# Sequence changes in a minibinder against a Uri superfamily endonuclease

The target surface covered by the binder is strongly basic: several arginines, an exposed tryptophan and a histidine, with a proline and glycine stretch at one edge. The target is a Uri superfamily endonuclease from Alphaproteobacteria, possibly one domain of it. The binder is a 93-residue minibinder. All structures here are computed, and each edit's effect is inferred from how favorably a structure prediction model rates the interface; nothing is measured.

Target sequence: MSLPVGLRDCICGARWVSERTVAHLPDGPGSYVLLIRLPRRLPLDMPRLGNPVLSRGWYAYCGSAHGPGGIRARVSRHMRREKTLRWHVDRLTIAAGEVRAAAFADRGECDLVATLMQAGFTVPVSGFGSTDCRVCPAHLLRWPGQGATVVGSAVT

Starting binder sequence: MSTSDFTIDVEPAPGSPNTLVATVRDADGNLVAELGFRRPPKDHIDAETAGFWAFEAVVDADGTLIAPDEGEIVRREEAEAVARRWAERLARR

Predicted structure:
């Protein structure tokens, strides 16, 4: 399965991996971006964030990993569907139709958020995942597209 | 000689105060494993985890991921006990 073109190219130099190719990610520290496709509406039971409801579509989540196993270990867990619900982003990855990831060893989370917002991503839930960040509105962003590649007038 | 003695050092990861690493060595000083723990953000699903550390991973001496974050939420002083249990488990395989 291929990513929509606008999504695939949303960050210059990104090399997107799937669950099958996650072993290609570096095992060192750094930042990563998850692309998460929600196949249907997802209510979030997060009272502190106003119990938002996410629409279907593509989302990006920016994170970092600095422990043993680095980016590879962290992203490998994100891509598992069967896991104990511990982090807010787990609500999305458990419900996802598809998860892709790219590693950014030399870039910070907030730089990645800013890059995605400049590419047209929006903030669906203010404050999501940004508790350690002073400048970002959220670390979860929504892609403004329809979640599929538009191919001429044959697709409506 | 203690037949099951491990040396376990628990320190924050360099440059990341929200990550603890428990480094496990055997009686001869050889690396056995590293365990990672992550401080939950304030908006963690379980607000009662304030002041706790969430087990993130066990990686062996070769860098192979043995167990992802499936485990315990502990206080910092309990991280050594978690590391010892994993070291004993690995020694039995």
């Amino acid at each position: 399965m291929s990513l929509p073109v606008g999504l695939r190219d949303c960050i210059c130099g990104a090399r997107w991996v799937s669950e099958r190719t996650v072993a290609h990610l570096p095992d060192g520290p750094g930042s990563y971006v998850l692309l998460i496709r929600l196949p249907r509406r997802l209510p979030l039971d997060m009272p502190r964030l106003g119990n938002p409801v996410l629409s279907r579509g593509w989302y990006a989540y920016c994170g970092s990993a600095h422990g043993p196993g680095g980016i590879r270990a962290r992203v490998s867990r994100h891509m598992r569907r069967e896991k104990t619900l511990r982090w807010h982003v787990d609500r999305l990855t458990i419900a996802a139709g598809e998860v892709r990831a790219a590693a950014f060893a030399d870039r910070g989370e907030c730089d990645l958020v800013a890059t995605l917002m400049q590419a047209g991503f929006t903030v669906p839930v203010s404050g999501f995942g940004s508790t350690d960040c002073r400048v970002c509105p959220a670390h979860l962003l929504r892609w403004p597209g329809q979640g599929a590649t538009v191919v001429g007038s044959a697709v409506t | 000689m203690s037949t099951s003695d491990f040396t376990i050092d628990v320190e924050p990861a360099p440059g990341s105060p929200n990550t603890l690493v428990a480094t496990v060595r055997d009686a001869d000083g050889n690396l056995v494993a590293e365990l990672g723990f992550r401080r939950p953000p304030k908006d963690h699903i379980d607000a009662e985890t304030a002041g706790f550390w969430a087990f993130e991973a066990v990686v062996d001496a070769d860098g192979t991921l043995i167990a992802p974050d499936e485990g315990e939420i502990v206080r910092r002083e309990e991280a050594e006990a978690v590391a010892r249990r994993w070291a004993e488990r690995l020694a039995r395989r």

On the target, Ala73, Arg74, Arg77, His88 and Arg91 lie in helices, while His66 to Pro68, Arg80, Thr84 to Trp87, Thr131 and Asp132 lie in loops. The starting binder meets this surface with strands and loops. Its Glu56 forms a salt bridge with target Arg74, its Asp69 and Glu70 pair with target Arg77 and Arg80, and its Arg38, Pro41 and Ala54 pack against target Trp87.

## 1. p.Arg38Asp with p.Asp69Glu

The first candidate carries two edits. In the parent sequence, strand residue Arg38 packs against target Arg74 and Trp87, although its charge matches that of Arg74. Loop residue Asp69 forms a salt bridge with target Arg77.

Computed binding goes down, and the parent sequence stays as it is. Asp38 does gain a salt bridge with target Arg74 and keeps touching Trp87, but Glu69 has no steady partner, and the backbone hydrogen bond from binder Gly71 to target Arg86 is lost. The better charge match at 38 may not repay those losses; the two edits cannot be separated.

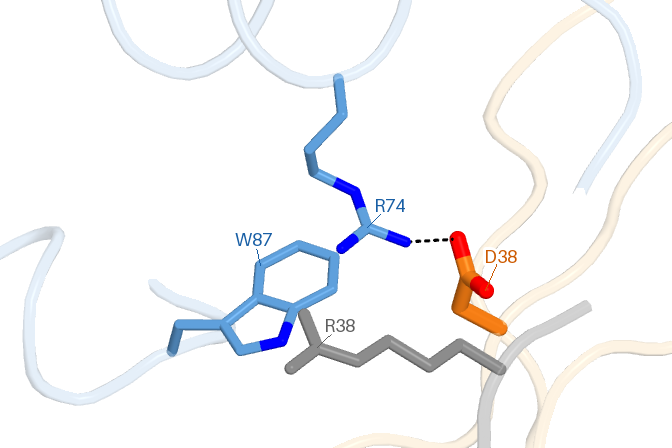
Close-up of p.Arg38Asp near target Arg74 and Trp87, with the old side chain in gray, the new one in orange and the target residues in blue. Only one of the repeated predictions is pictured each time, with dashes for its possible hydrogen bonds; the discussion ignores those that don't recur across predictions.

## 2. p.Leu35Ala

Leu35 sits in a binder strand at the margin of the interface, with only slight contact to target Pro68. The edit trims it to alanine.

This candidate is more likely to bind, by the model, and p.Leu35Ala becomes part of the parent sequence. Ala35 has the same slight contact with Pro68, so the contacts do not explain the gain.

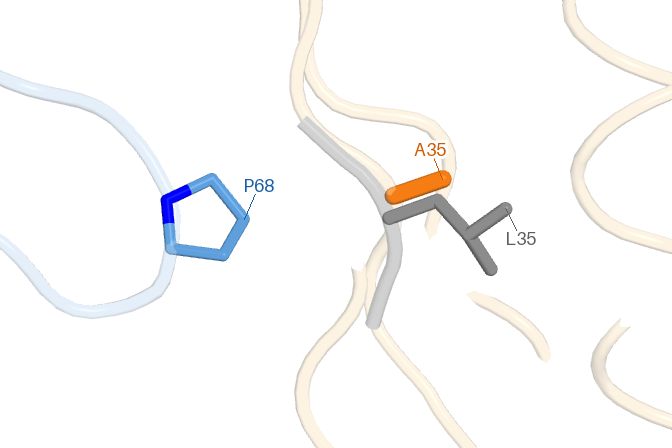
Close-up of p.Leu35Ala near target Pro68.

## 3. p.Asp46Met with p.Glu70Ala

Both edits remove an acid from a binder loop. Asp46 lies loosely near target Arg48, and Glu70 loosely near target Arg86.

The pair is predicted to bind more weakly, and neither edit is kept. Met46 finds no steady contact, while Ala70 rests lightly near target Thr84 and Arg86. Losing two negative charges beside a basic surface is a plausible cause, though the share of each edit is unknown.

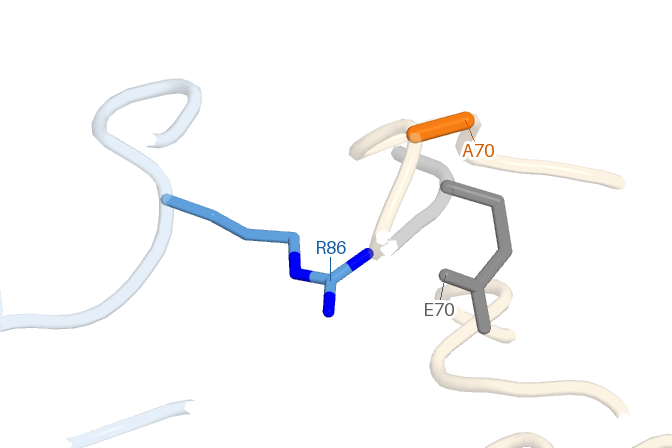
Close-up of p.Glu70Ala near target Arg86.

## 4. p.Phe55Tyr

Phe55, in a binder strand, has only marginal contact with target Arg86. The edit keeps the aromatic ring and adds a hydroxyl group.

Computed binding goes down sharply, and the parent sequence is unchanged. Tyr55 has no steady target contact. Elsewhere, binder Asn18 loses its hydrogen bond to target Asp132 and binder Arg38 no longer packs on target Arg74, while binder Asp43 gains contact with target Thr131. The added polar group may be poorly tolerated here, but the contacts alone do not account for so large a drop.

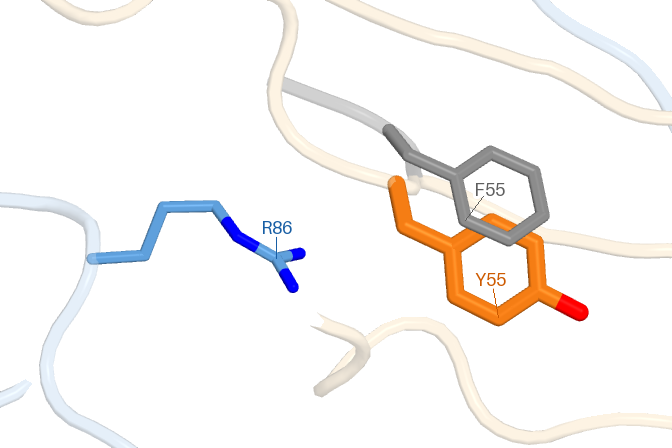
Close-up of p.Phe55Tyr near target Arg86.

## 5. p.Ala54Leu

Ala54 lies in the same binder strand and packs directly against target Trp87. Leucine offers a larger greasy surface at the same point.

By the model, the candidate is less likely to bind, and the edit is dropped. Leu54 still packs on Trp87, and binder Ile45 gains contact with target Arg86 and His88. In exchange, binder Arg38 loses its packing on target Arg74 and binder Asp43 its hydrogen bond to target His88. The extra bulk probably disturbs neighboring contacts more than it helps its own.

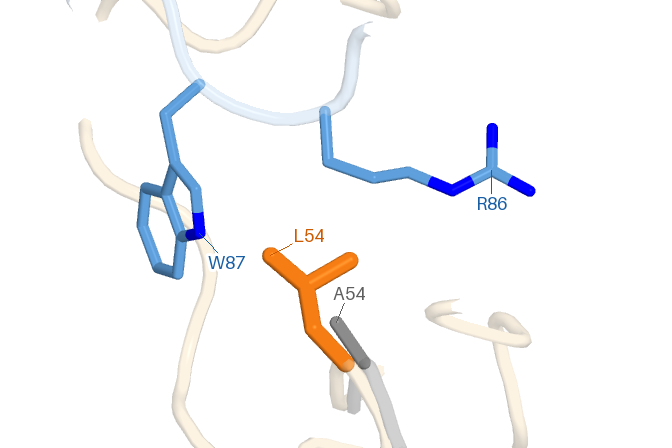
Close-up of p.Ala54Leu near target Arg86 and Trp87.

## 6. p.Glu34Arg with p.Pro40Ile

Two edits fall in one binder strand. Glu34 packs against target Pro68, and Pro40 makes only slight contact with target Trp87.

The pair is predicted to bind much more tightly, and both edits join the parent sequence. Arg34 still packs on Pro68, while Ile40 now packs properly against Trp87. A larger hydrophobic side chain beside an aromatic one is a reasonable source of gain, but the edits are never tested apart, so the credit stays shared.

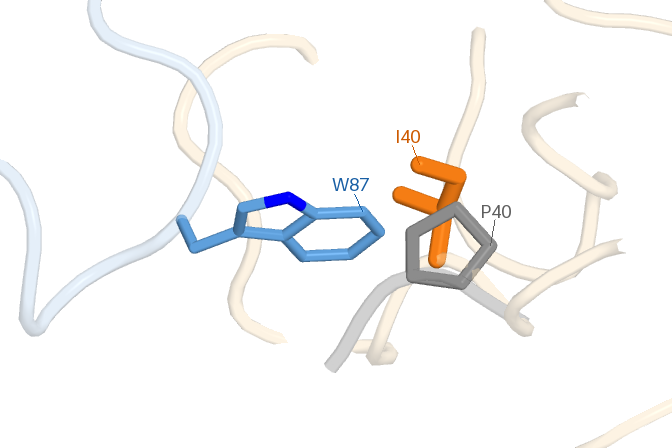
Close-up of p.Pro40Ile near target Trp87.

## 7. p.Arg38Phe

Position 38 is edited again, now alone. Arg38 still packs on target Arg74 and Trp87, and phenylalanine replaces its charge with an aromatic ring.

Computed binding falls, so arginine stays. Phe38 packs on target Arg86 and Trp87 but leaves Arg74. Three nearby binder contacts also disappear: Thr19 with target His66, Ile40 with target Trp87, and Pro41 with target Thr131. The new ring seems to gain its place at the expense of its neighbors.

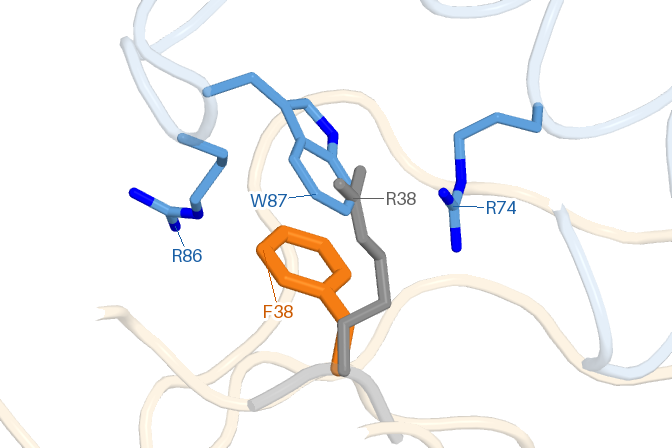
Close-up of p.Arg38Phe near target Arg74, Arg86 and Trp87.

## 8. p.Ala57Lys

Ala57, in a binder strand, lies close to target Pro68 with little real contact. Lysine brings length and a positive charge.

This candidate is predicted to bind far more weakly, and the parent sequence stands. Lys57 does reach target Pro68 and Ala73, but it also places its charge near target Arg74. Repulsion between like charges is the likely penalty.

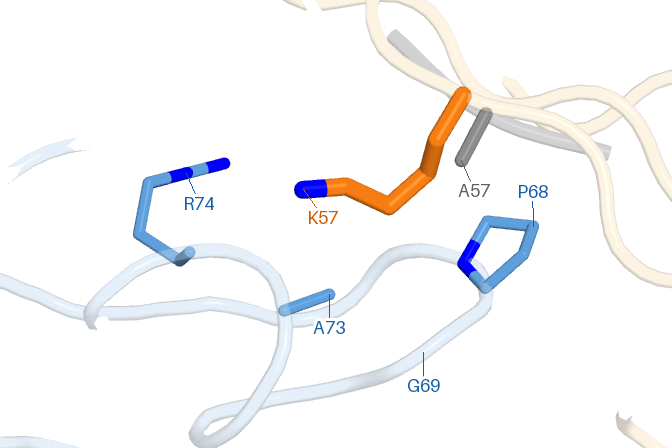
Close-up of p.Ala57Lys near target Pro68, Gly69, Ala73 and Arg74.

## 9. p.Ser16Asp

Ser16 sits in a binder loop and packs against target His66. The edit swaps its small polar group for an acid.

Computed binding is essentially unchanged, and the edit is not carried forward. Asp16 hydrogen-bonds to His66 while still packing on it, and binder Arg39 gains a salt bridge with target Asp132. Binder Thr19, however, loses its contact with His66. The gains and the loss may roughly cancel.

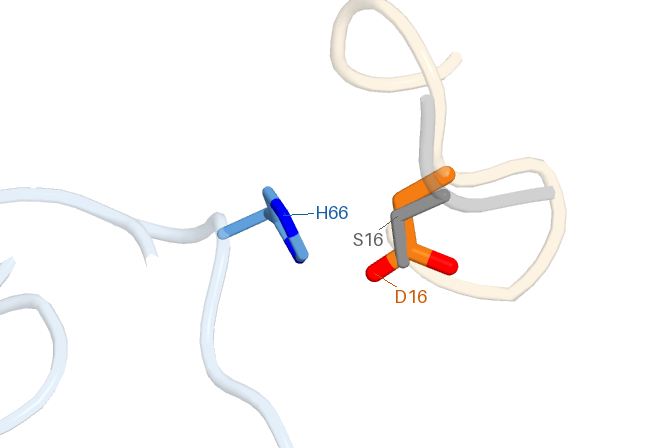
Close-up of p.Ser16Asp near target His66.

## 10. p.Pro68Asp

Binder Pro68, not to be confused with the target residue of the same number, lies in a loop and has no steady target contact. Aspartate adds a negative charge facing a basic surface.

The model sees no real difference, and proline remains in the parent sequence. Asp68 forms a salt bridge with target Arg80, while binder Thr19 loses its packing on target His66. One added charge pair at this position appears to be worth little.

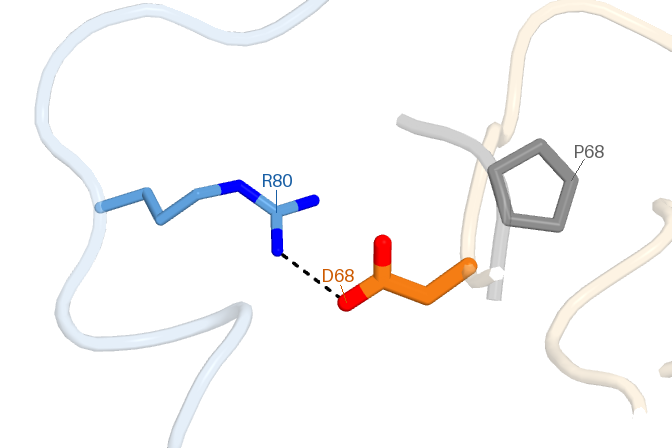
Close-up of p.Pro68Asp near target Arg80.

## 11. p.Arg38Asp with p.Glu70Tyr

The aspartate at position 38 returns with a new partner. Arg38 packs on target Arg74 and Trp87, while Glu70 packs on target Thr84 and forms a salt bridge with target Arg86.

The candidate is less likely to bind, by the model, and neither edit is kept. Asp38 again pairs with Arg74 and touches Trp87, but Tyr70 has no steady contact. Binder Ile73 also leaves target Arg86, although the backbone of binder Phe55 gains a hydrogen bond to that arginine. Loss of the acid at 70 probably contributes, without being isolated.

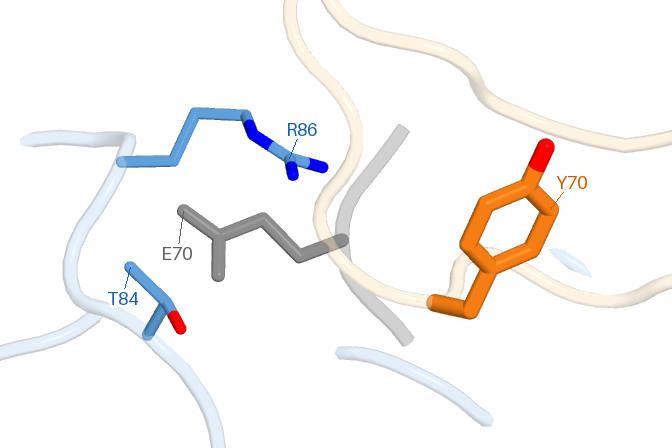
Close-up of p.Glu70Tyr near target Thr84 and Arg86.

## 12. p.Phe55Leu

Position 55 is tested with a side chain that is hydrophobic but not aromatic. In the current parent sequence, Phe55 has no steady target contact.

Computed binding stays level, and phenylalanine is retained. Leu55 has no steady contact either, and the only listed change is the loss of binder Thr19's packing on target His66. Together with the tyrosine result, this suggests that the position needs a hydrophobic side chain more than an aromatic one.

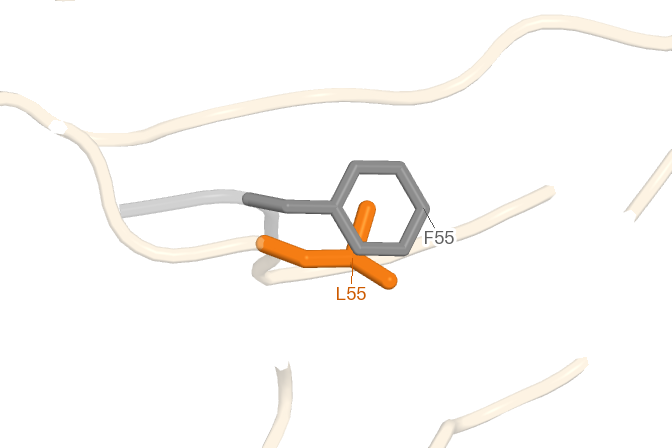
Close-up of p.Phe55Leu, with no target residue close enough to be drawn.

## 13. p.Asn18Lys with p.Glu56Lys

Both edits introduce lysine. Loop residue Asn18 hydrogen-bonds to target Asp132, and strand residue Glu56 packs on target Arg74 and forms a salt bridge with it.

The double edit is predicted to bind more weakly and is set aside. Lys18 has no steady contact, and Lys56 now sits near target Arg74 and Arg77 with a matching charge. Binder Asp69 gains a salt bridge with Arg77 and binder Arg39 one with Asp132, while binder Thr19, Arg38 and Ile40 lose packing. Charge reversal at 56 is the likelier problem, though the edits are not separated.

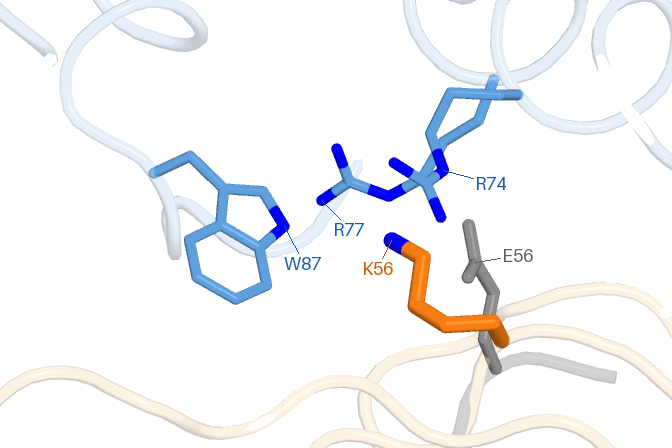
Close-up of p.Glu56Lys near target Arg74, Arg77 and Trp87.

## 14. p.Ser16Leu with p.Asp43Ser

Two loop positions change. Ser16 packs on target His66, and Asp43 hydrogen-bonds to target Thr131.

Computed binding goes down, leaving the parent sequence intact. Leu16 still packs on His66, but Ser43 has only slight contact with target His88. Binder Ala13 loses its packing on His66, and the side chain of binder His44 its hydrogen bond to the backbone of target Arg86. Fewer polar contacts may explain the drop, which belongs to the pair.

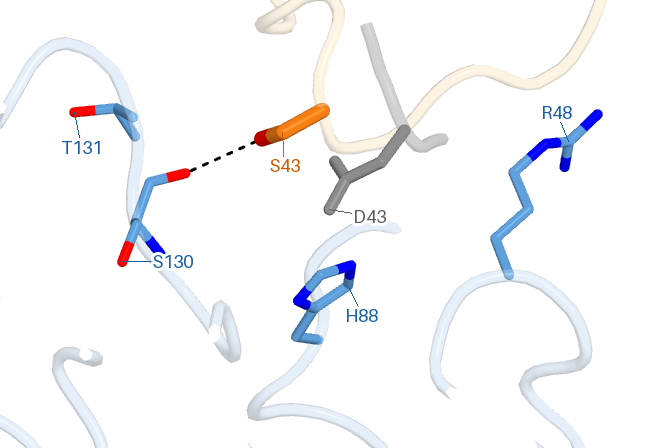
Close-up of p.Asp43Ser near target Arg48, His88, Ser130 and Thr131.

## 15. p.Ser16Ala with p.Thr19Ser

Both parent residues, Ser16 in a loop and Thr19 in a strand, pack on target His66. Each edit makes the side chain slightly smaller.

The outcome is about the same as for the parent sequence, which is kept. Ala16 and Ser19 both still pack on His66, and the Ser19 side chain adds a hydrogen bond to the backbone of target Gly67. Small side chains seem interchangeable here.

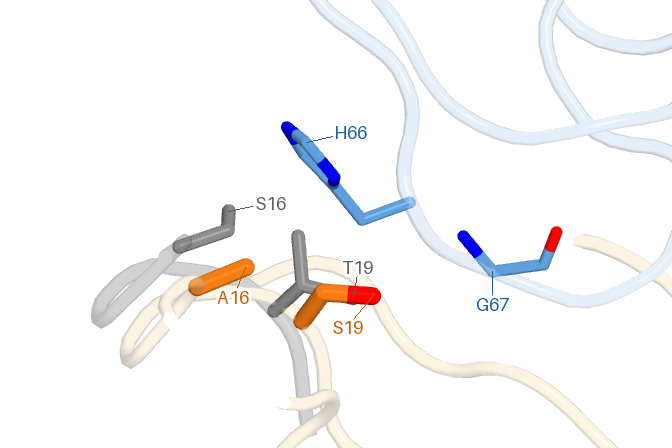
Close-up of p.Thr19Ser and p.Ser16Ala near target His66 and Gly67.

## 16. p.Pro14Ile with p.Ile73Tyr

Pro14, in a binder loop, lies at the edge of target His66. Ile73, in another loop, packs on target Arg86.

This pair is predicted to bind less well, and the parent sequence is retained. Ile14 and Tyr73 keep much the same contacts as the residues they replace, and only binder Thr19's packing on His66 is lost. That same loss accompanies level outcomes elsewhere, so the contacts do not explain the decline.

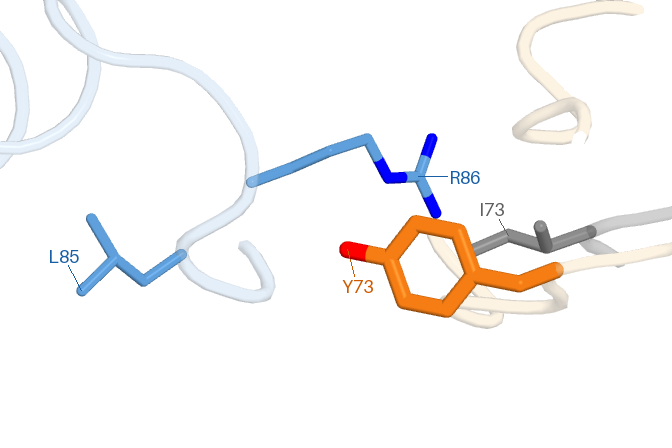
Close-up of p.Ile73Tyr near target Leu85 and Arg86.

## 17. p.Ala57Gly

Position 57 is edited once more, this time to the smallest residue. Ala57 has only a slight contact with target Pro68.

Computed binding goes down, and alanine stays. Gly57 has no steady target contact. Losing the small methyl group may matter, but so slight a contact is thin evidence.

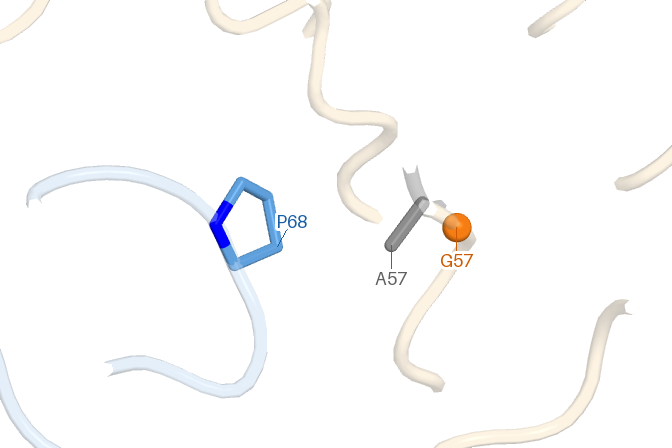
Close-up of p.Ala57Gly near target Pro68.

## The best design

The best design is the starting sequence with p.Leu35Ala, p.Glu34Arg and p.Pro40Ile. It is predicted to bind far better than the start, and its modelled interface is confident.

Final binder sequence: MSTSDFTIDVEPAPGSPNTLVATVRDADGNLVARAGFRRIPKDHIDAETAGFWAFEAVVDADGTLIAPDEGEIVRREEAEAVARRWAERLARR

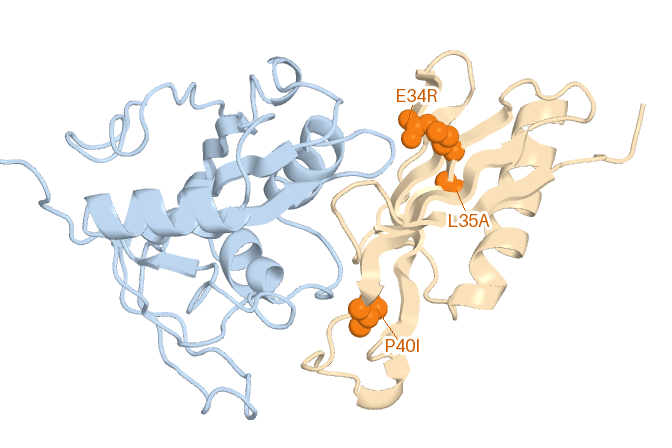
The whole final complex, with the target in pale blue, the binder in pale orange and the side chains that differ from the start as orange spheres.

## What this target wants from a binder

The predictions favor a binder that places acids against the target's arginines and compact hydrophobic groups against its Trp87. In the final model, binder Glu56, Asp69 and Glu70 pair with target Arg74, Arg80 and Arg86. Replacing Glu56 or Glu70 accompanies weaker predicted binding each time, but always alongside a second edit, so their individual value is likely rather than shown.

Around target Trp87, the predictions favor isoleucine at binder position 40, with the credit shared with arginine at 34, and alanine rather than leucine at 54. Arginine at 38 is also favored: phenylalanine alone does worse, and aspartate does worse in both of its pairings, despite its salt bridge with target Arg74. A tidy new contact is therefore no guarantee of a gain.

Position 57 favors alanine, with glycine worse and lysine much worse. Position 55 accepts phenylalanine or leucine but not tyrosine, and position 35 prefers alanine to leucine. Near target His66, position 16 tolerates aspartate, and also alanine when paired with serine at 19. Binder position 68 accepts proline or aspartate.

The main things to avoid are added positive charge close to target Arg74 and Arg77, extra bulk at position 54, and a polar hydroxyl at position 55. Arg38 shows that the first is a tendency, not a rule.